Mutating a nanobody against a GIY-YIG domain-containing protein

Our target is a GIY-YIG domain-containing protein: MAFTYMLRCADGTFYTGWTVDINMRLAAHNAGKAARYTRCRLPVELVYYEEFPEQNAARKREAAIKKMSRRQKERLVKSDYEL

Here is the starting nanobody, numbered sequentially rather than by an antibody scheme: QLQLVESGGGLVQAGGSMRLSCAASGFISGYVVGWHRQAPGKQRELVAKIRLESTSYDDSVKGRFTISRDNTKNTVYLQMNSLKVEDTAVYYCAAARRYNGERNEYWGQGTQVTVSS

Here is the predicted structure of the unmutated complex.
């Protein structure tokens, strides 16, 4: 089980990653212990995530999201959260 | 297949408090979970939601309602304080996740909350 996720950083930019533990990974980002990019842009907020049965699928999705434009990422975030 | 069962509803006087529970049949830590309500003759509206450690609330309930999650019990709570007659509705628990390219969404059967003046 793995996750692909996006964070909104304090400067409004997006960070994309993958993890096997979304709770632990988000905590590490906000503690400044995950990535240089997010450490300089704290706090960060989880705004999108997607679960996969396998790590390779999550990594493939991460790569795909990283190639998206800002507008495409914003659409993805908006569509994810309707209940 | 995730099943959600709401409980804790009933009759309460205005100004009172009530806690709703949403028990899930499995792990919900990877889900966004929300409470919706539907008053008679009105559309269903989102009241509160929780995604991991992030929460958000409809403006009409901010400061009065609190959503929380206990992952060890696979349960989400809605603490409702300072209740008003306008809060009378059927309250529904809903949970959603995106899994393997698809969005899955599950709903409970609802629990009635009635606030009397």
């Amino acid at each position: 089980m793995a996750f692909t996720y996006m964070l909104r950083c304090a400067d409004g930019t997006f960070y994309t990653g993958w993890t096997v533990d979304i709770n632990m990974r988000l905590a590490a980002h906000n503690a400044g212990k995950a990535a240089r990019y997010t450490r300089c842009r704290l706090p960060v907020e989880l705004v999108y995530y997607e679960e996969f049965p396998e790590q390779n699928a999550a990594r493939k999705r991460e790569a795909a999201i990283k190639k998206m434009s800002r507008r495409q990422k914003e659409r993805l975030v908006k569509s994810d959260y309707e209940l | 297949q995730l099943q959600l069962v709401e409980s804790g509803g009933g009759l309460v006087q205005a100004g009172g408090s009530m806690r709703l529970s949403c028990a899930a049949s499995g792990f919900i830590s990877g889900y966004v979970v929300g409470w919706h309500r539907q008053a008679p003759g009105k559309q269903r509206e989102l009241v509160a939601k929780i995604r991991l450690e992030s929460t958000s609330y409809d403006d009409s309930v901010k400061g009065r309602f609190t959503i929380s999650r206990d992952n060890t019990k696979n349960t989400v709570y809605l603490q409702m304080n300072s209740l008003k007659v306008e809060d009378t509705a059927v309250y529904y628990c809903a949970a959603a996740r995106r899994y393997n390219g698809e969005r899955n969404e599950y709903w409970g059967q609802g629990t009635q909350v009635t606030v009397s003046s």

Every structure and every effect on binding that follows comes from computation, not from an experiment.

Variant 1. We begin with Leu52Lys in the binder's CDR2, where the leucine rests against target Leu46. For this binder, the mutation is predicted to hinder binding, so the starting design remains our baseline, the best design so far. No reliable pose emerges, but we can infer that a charged lysine is a poor partner for a hydrophobic leucine.

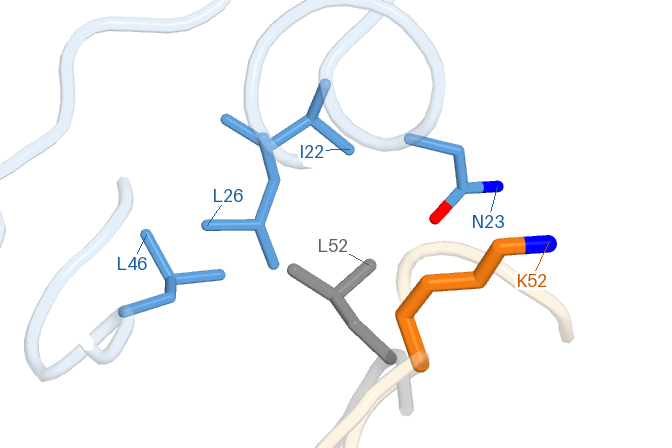
Leu52Lys is overlaid on the earlier pose, with the old side chain gray, the new one orange, and target Ile22, Asn23, Leu26 and Leu46 blue. In every panel, a dashed line is a polar contact in that particular model; some don't hold up in repeat predictions, and the text doesn't count them.

Variant 2. Now to CDR3 and Tyr99Ile. The tyrosine lies against target Glu51, Phe52 and Pro53. With this mutation, the binder is expected to hold the target less strongly, and we keep the baseline. The variant cannot be placed with confidence. Perhaps a short, branched side chain cannot cover the surface that the flat ring does.

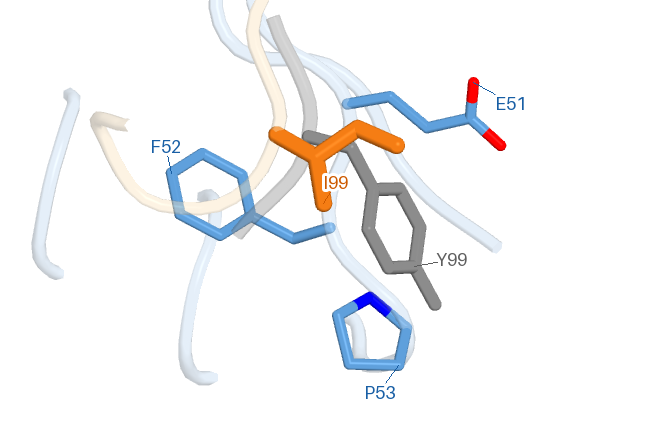
Tyr99Ile is overlaid on the earlier pose beside target Glu51, Phe52 and Pro53.

Variant 3. Tyr99Arg replaces the same ring, on target Glu51, Phe52 and Pro53, with a long, positively charged side chain. In the calculation, this appears to compromise binding, and the tyrosine stays. You might imagine arginine pairing with Glu51, but no trustworthy pose supports that. Length and charge seem to be no substitute for the ring's packing.

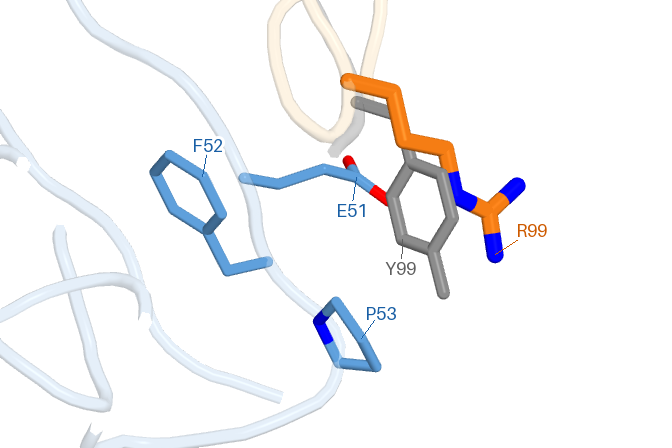
Tyr99Arg is shown with target Glu51, Phe52 and Pro53.

Variant 4. Here Arg51Ile in CDR2 comes with Asn100Phe in CDR3. Binder Arg51 forms a salt bridge with target Asp80, hydrogen-bonds to the backbone of Val47, and touches Tyr49 and Tyr81. Binder Asn100 shares a backbone hydrogen bond with target Glu51 and touches Pro53. Against the baseline, the pair is predicted to bind about equally well, and neither mutation is kept. Ile51 now meets target Leu46, Val47 and Tyr49, while Phe100 retains the asparagine's contacts and adds target Phe52. Elsewhere, binder Arg103 gains a hydrogen bond to the backbone of target Ser79, and binder Val32 leaves target Leu83. New packing may offset lost polar bonds, though we cannot separate the two effects.

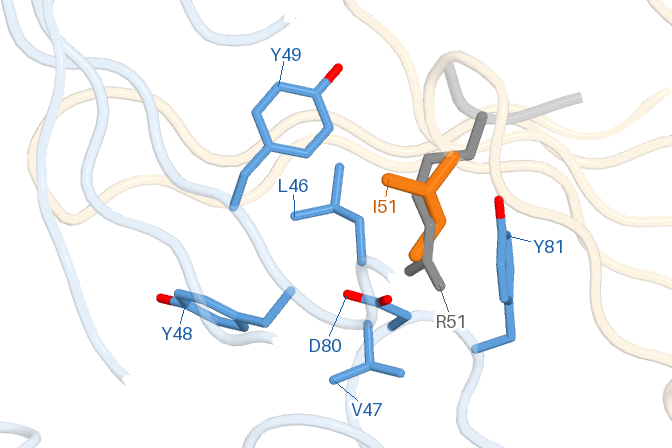
Arg51Ile is shown among target Leu46, Val47, Tyr49, Asp80 and Tyr81.

Variant 5. Consider Arg98Tyr in CDR3. The arginine lies along target Tyr48 and Glu50, pairs its backbone with that of Glu51, and makes a salt bridge to Asp80. According to the prediction, the binder becomes no better or worse at holding the target, so the baseline stands. Tyr98 keeps the backbone bond, contacts target Glu50 and Asp80, and hydrogen-bonds to Ser79. The salt bridge here seems replaceable.

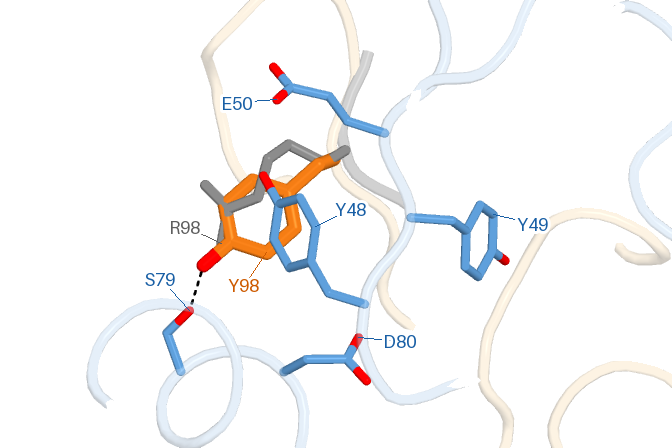
Arg98Tyr is shown with target Tyr48, Glu50, Ser79 and Asp80.

Variant 6. Arg103Gly removes a CDR3 side chain that hydrogen-bonds to the backbone of target Glu82. Its computed binding is probably indistinguishable from the baseline's, and we leave it aside. Glycine makes no lasting contact with the target, which suggests that the arginine's bond contributes little.

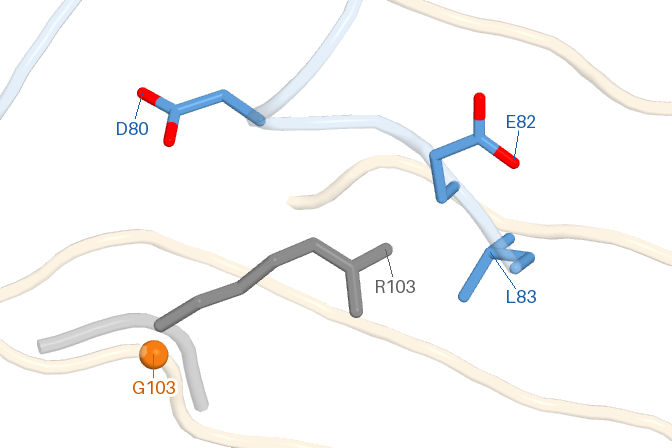
Arg103Gly is shown near target Asp80, Glu82 and Leu83.

Variant 7. Asn100Ser shortens the binder residue that touches target Pro53 and bonds backbone to backbone with Glu51. For this binder, the mutation is predicted to be neutral, and it is not adopted. Serine loses the proline contact but keeps the hydrogen bond. This position probably works mainly through its backbone.

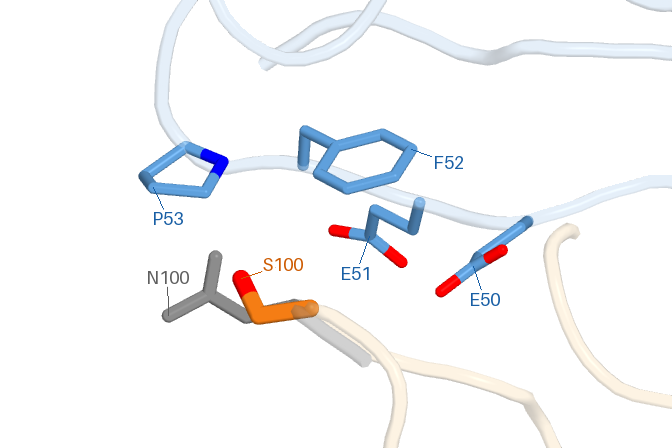
Asn100Ser is shown alongside target Glu50, Glu51, Phe52 and Pro53.

Variant 8. Next we have Val32Trp in CDR1 together with Tyr99Asn. The valine touches target Tyr81 and Leu83, and the tyrosine covers target Glu51, Phe52 and Pro53. With both mutations, the nanobody is expected to bind less strongly, so neither goes forward. The modelled pose is too uncertain to read. Tryptophan may crowd its neighbors, but losing Tyr99 could be explanation enough.

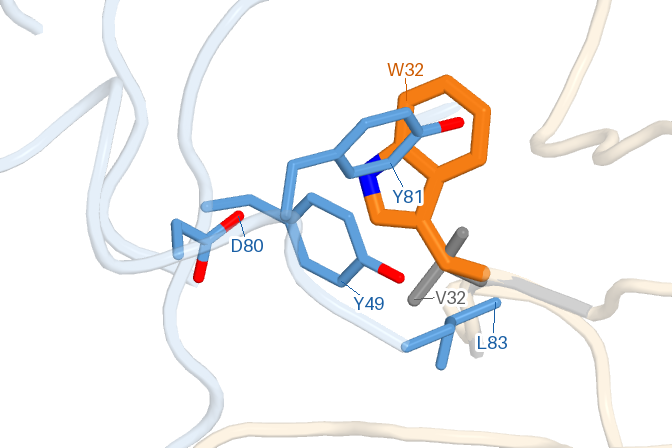
Val32Trp is overlaid on the earlier pose near target Tyr49, Asp80, Tyr81 and Leu83.

Variant 9. Tyr99Phe and Gly101Ala are both small changes to CDR3. One takes the hydroxyl off the ring lying on target Glu51, Phe52 and Pro53. The other adds a methyl where glycine only grazes target Glu50 and Phe52. In the calculation, the pair appears to weaken binding, and the baseline holds. We have no dependable pose. The hydroxyl may matter, or the loop may need glycine's flexibility, and this variant cannot tell us which.

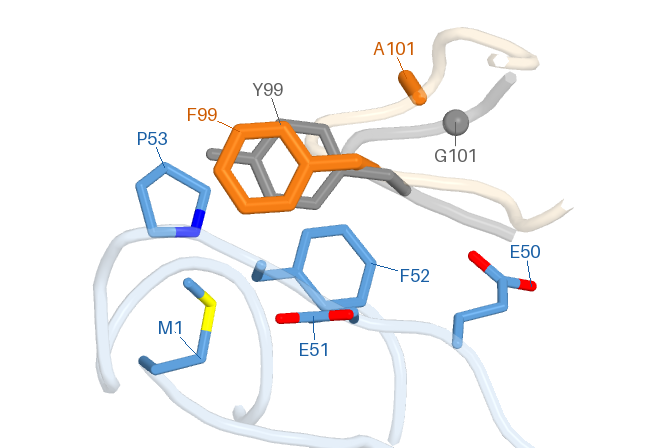
Tyr99Phe and Gly101Ala are shown with target Met1, Glu50, Glu51, Phe52 and Pro53.

Variant 10. Tyr99Gly takes away the whole side chain that meets target Glu51, Phe52 and Pro53. Compared with the baseline, it is predicted to bind far worse, and it is dropped. No convincing complex is found. Glycine offers no side-chain packing and may also loosen the loop, which could explain the size of the loss.

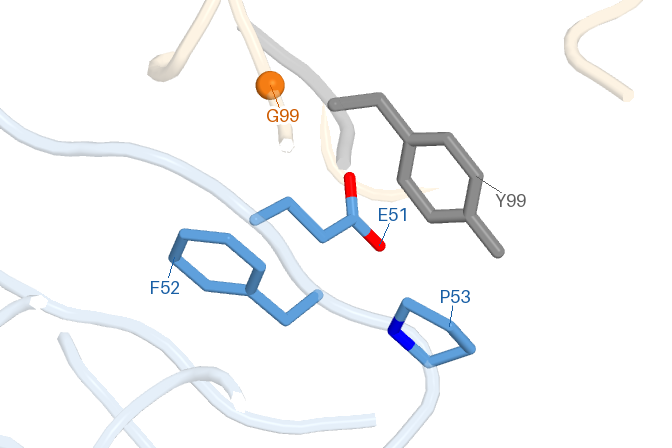
Tyr99Gly is shown beside target Glu51, Phe52 and Pro53.

Variant 11. Arg98His returns us to the arginine that touches target Tyr48 and Glu50, bonds to the Glu51 backbone and forms a salt bridge with Asp80. According to the prediction, histidine makes the binder better at holding the target, and this becomes our baseline. His98 keeps the backbone bond and sits against target Glu50 and Asp80. Tyrosine makes those contacts too, without a gain, so they do not explain the result. The smaller ring may simply fit better.

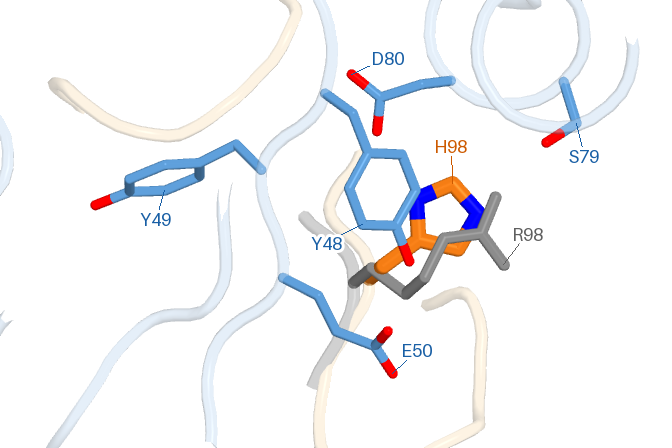
Arg98His is shown with target Tyr48, Glu50, Ser79 and Asp80.

Variant 12. With His98 in place, we try Tyr99Leu. In this baseline, the tyrosine's steady partner is target Glu51. The computed binding is probably looser than the baseline's, so Tyr99 remains. The variant's placement is uncertain, but as with isoleucine, hydrophobicity alone seems insufficient.

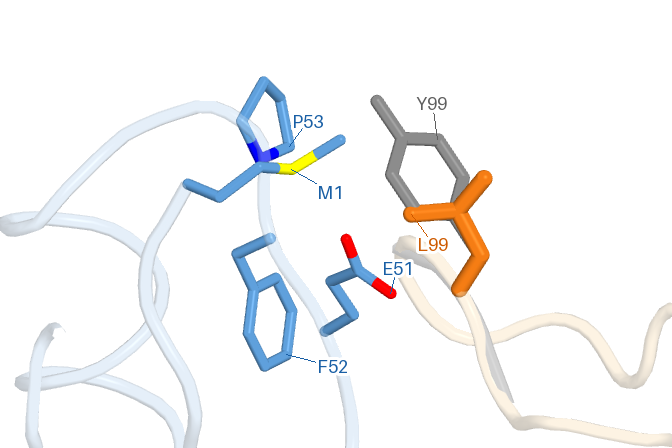
Tyr99Leu is shown near target Met1, Glu51, Phe52 and Pro53.

Variant 13. Arg51Ser and Tyr99Thr introduce two small polar side chains. Binder Arg51 currently touches target Leu46, Val47, Tyr49 and Tyr81, with a hydrogen bond to the Leu46 backbone and a salt bridge to Asp80. Binder Tyr99 rests on target Glu51. For this binder, the pair is predicted to hinder binding severely, and both are discarded. There is no reliable pose to inspect. Shrinking two large residues plausibly strips away much of the contact surface, though their shares of the loss are unknown.

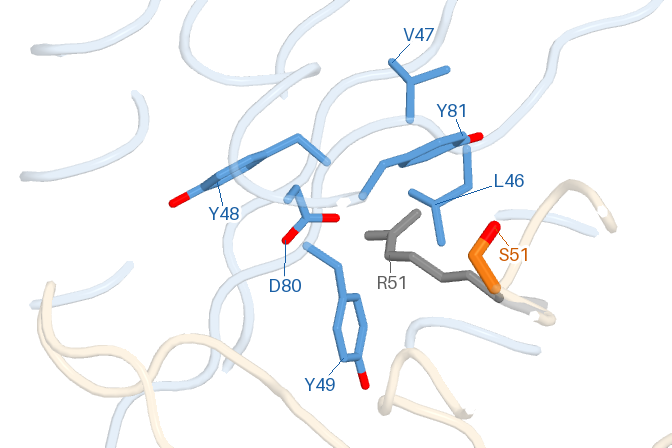
Arg51Ser is overlaid on the earlier pose among target Leu46, Val47, Tyr49, Asp80 and Tyr81.

Variant 14. Ala96Leu enlarges a CDR3 residue that only brushes target Leu83. With this mutation, the nanobody is expected to bind more strongly, and Leu96 joins His98 in the baseline. The leucine reaches target Asp80 and Tyr81, and the pose shifts. The binder's Val32 and its framework residues His36 and Leu46 all gain contact with target Tyr81. In exchange, Val32 and His36 stop packing against target Leu83, and binder Gly101 loses a backbone hydrogen bond to target Glu50. The likely benefit is a snugger fit around the Tyr81 ring.

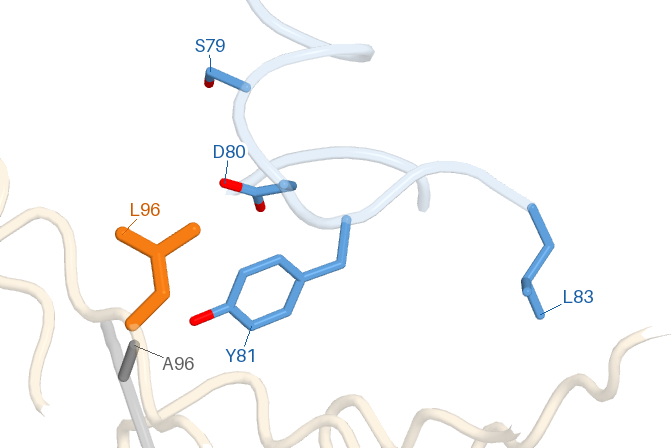
Ala96Leu is shown with target Ser79, Asp80, Tyr81 and Leu83.

Variant 15. Now Gly30Tyr in CDR1 is paired with Asn100Gly. The backbone of binder Gly30 hydrogen-bonds to target Tyr49, while Asn100 bonds to the backbone of target Glu51 and touches Pro53. Against the baseline, the pair is predicted to bind better, and both are carried forward. Both hydrogen bonds survive, although Gly100 gives up the proline contact. Tyr30 adds packing against target Phe3 and Glu51, and binder Arg97 now also leans on Glu51. The added ring is a plausible source of the gain, but neither mutation is tested alone.

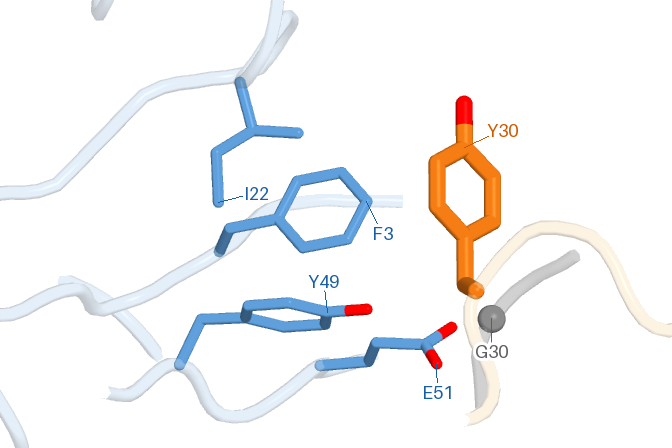
Gly30Tyr is shown with target Phe3, Ile22, Tyr49 and Glu51.

Variant 16. Take Leu96Ala together with His98Tyr. Binder Leu96 touches target Asp80. His98 now hydrogen-bonds to that same aspartate, lies against target Tyr48 and Glu50, and pairs with the Glu51 backbone. According to the prediction, the binder becomes far worse at holding the target, so we keep Leu96 and His98. Ala96 scarcely reaches target Leu83. Tyr98 retains the packing and backbone bond but hydrogen-bonds to target Ser79 instead, and binder Arg97 loses its packing on target Glu51. Both mutated positions let go of Asp80, which may account for their joint cost.

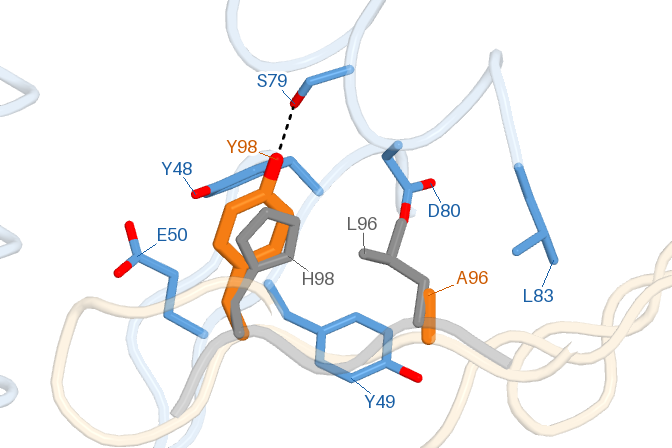
His98Tyr and Leu96Ala are shown with target Tyr48, Glu50, Ser79, Asp80 and Leu83.

Variant 17. Arg97Asp reverses the charge of a CDR3 residue that lies against target Glu51 and forms a salt bridge with it. The computed binding is probably far looser than the baseline's, and the arginine stays. Asp97 finds no stable partner. Binder Tyr30, Arg51 and Tyr99 also lose their packing on target Glu51, Leu46 and Met1, respectively. Turning attraction into repulsion likely unsettles the wider interface.

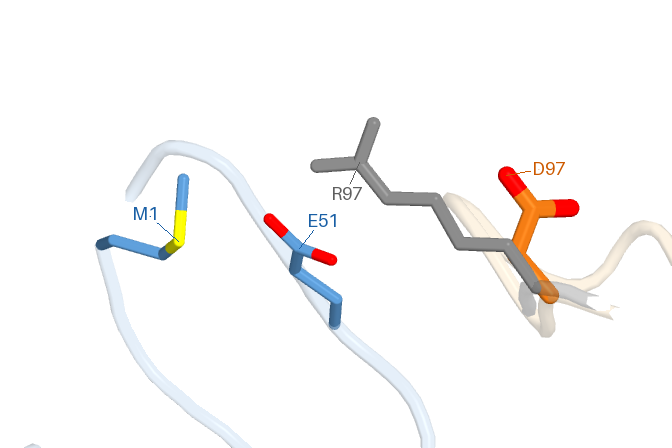
Arg97Asp is shown near target Met1 and Glu51.

Variant 18. Glu105Asp shortens an acidic CDR3 residue that has no persistent contact with the target. For this binder, the mutation is predicted to be neutral, and the baseline is unchanged. Asp105 both touches and hydrogen-bonds to target Tyr81, so an added contact need not bring a predicted gain.

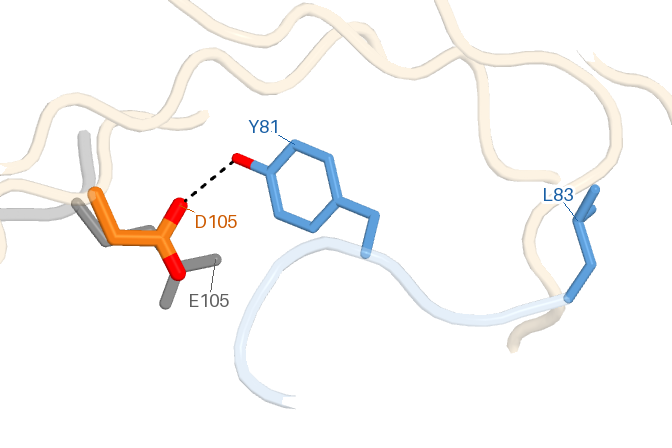
Glu105Asp is shown beside target Tyr81 and Leu83.

The best design overall is variant 15, carrying Gly30Tyr, Ala96Leu, Arg98His and Asn100Gly. It is predicted to bind far better than the start, with moderate confidence in the modelled interface.

Here is its sequence: QLQLVESGGGLVQAGGSMRLSCAASGFISYYVVGWHRQAPGKQRELVAKIRLESTSYDDSVKGRFTISRDNTKNTVYLQMNSLKVEDTAVYYCAALRHYGGERNEYWGQGTQVTVSS

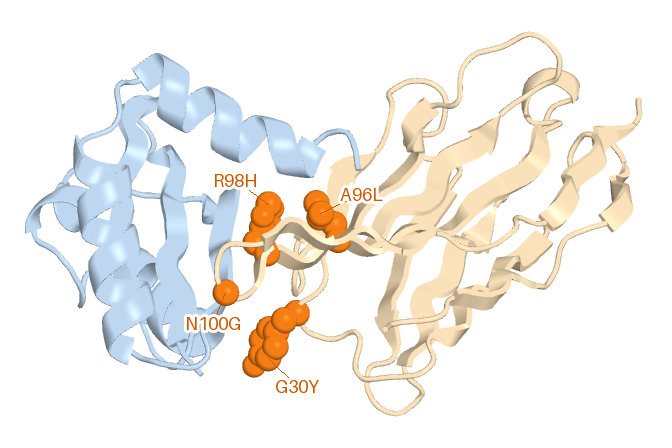
The final complex has the target in pale blue and the binder in pale orange, with side chains that differ from the start as orange spheres.

So what does this target want from a binder? The predictions favor a CDR3 that lies along the target strand around Glu51, bonding to its backbone through binder positions 98 and 100. They favor a positive arginine at 97 to meet that glutamate, and tyrosine at 99 to cover target Met1, Glu51 and Pro53. At binder position 98, compact histidine is preferred to arginine or tyrosine, while 100 can do without a large side chain.

Around that core, the predictions favor leucine at binder position 96 against target Asp80, with the binder's Leu46 and Lys49 packing on target Tyr81. They also favor a hydrophobic leucine at 52 against target Ile22, Leu46 and Tyr49 and, at least together with Gly100, tyrosine at 30 against target Phe3. Binder Arg51 links the target's strand to Asp80, though isoleucine is tolerated there alongside Phe100. Binder positions 103 and 105 seem indifferent to the changes tried. What the predictions would have you avoid in the binder is a negative charge at 97, lysine at 52, replacing Tyr99, and giving up the contacts that 96 and 98 together make with target Asp80.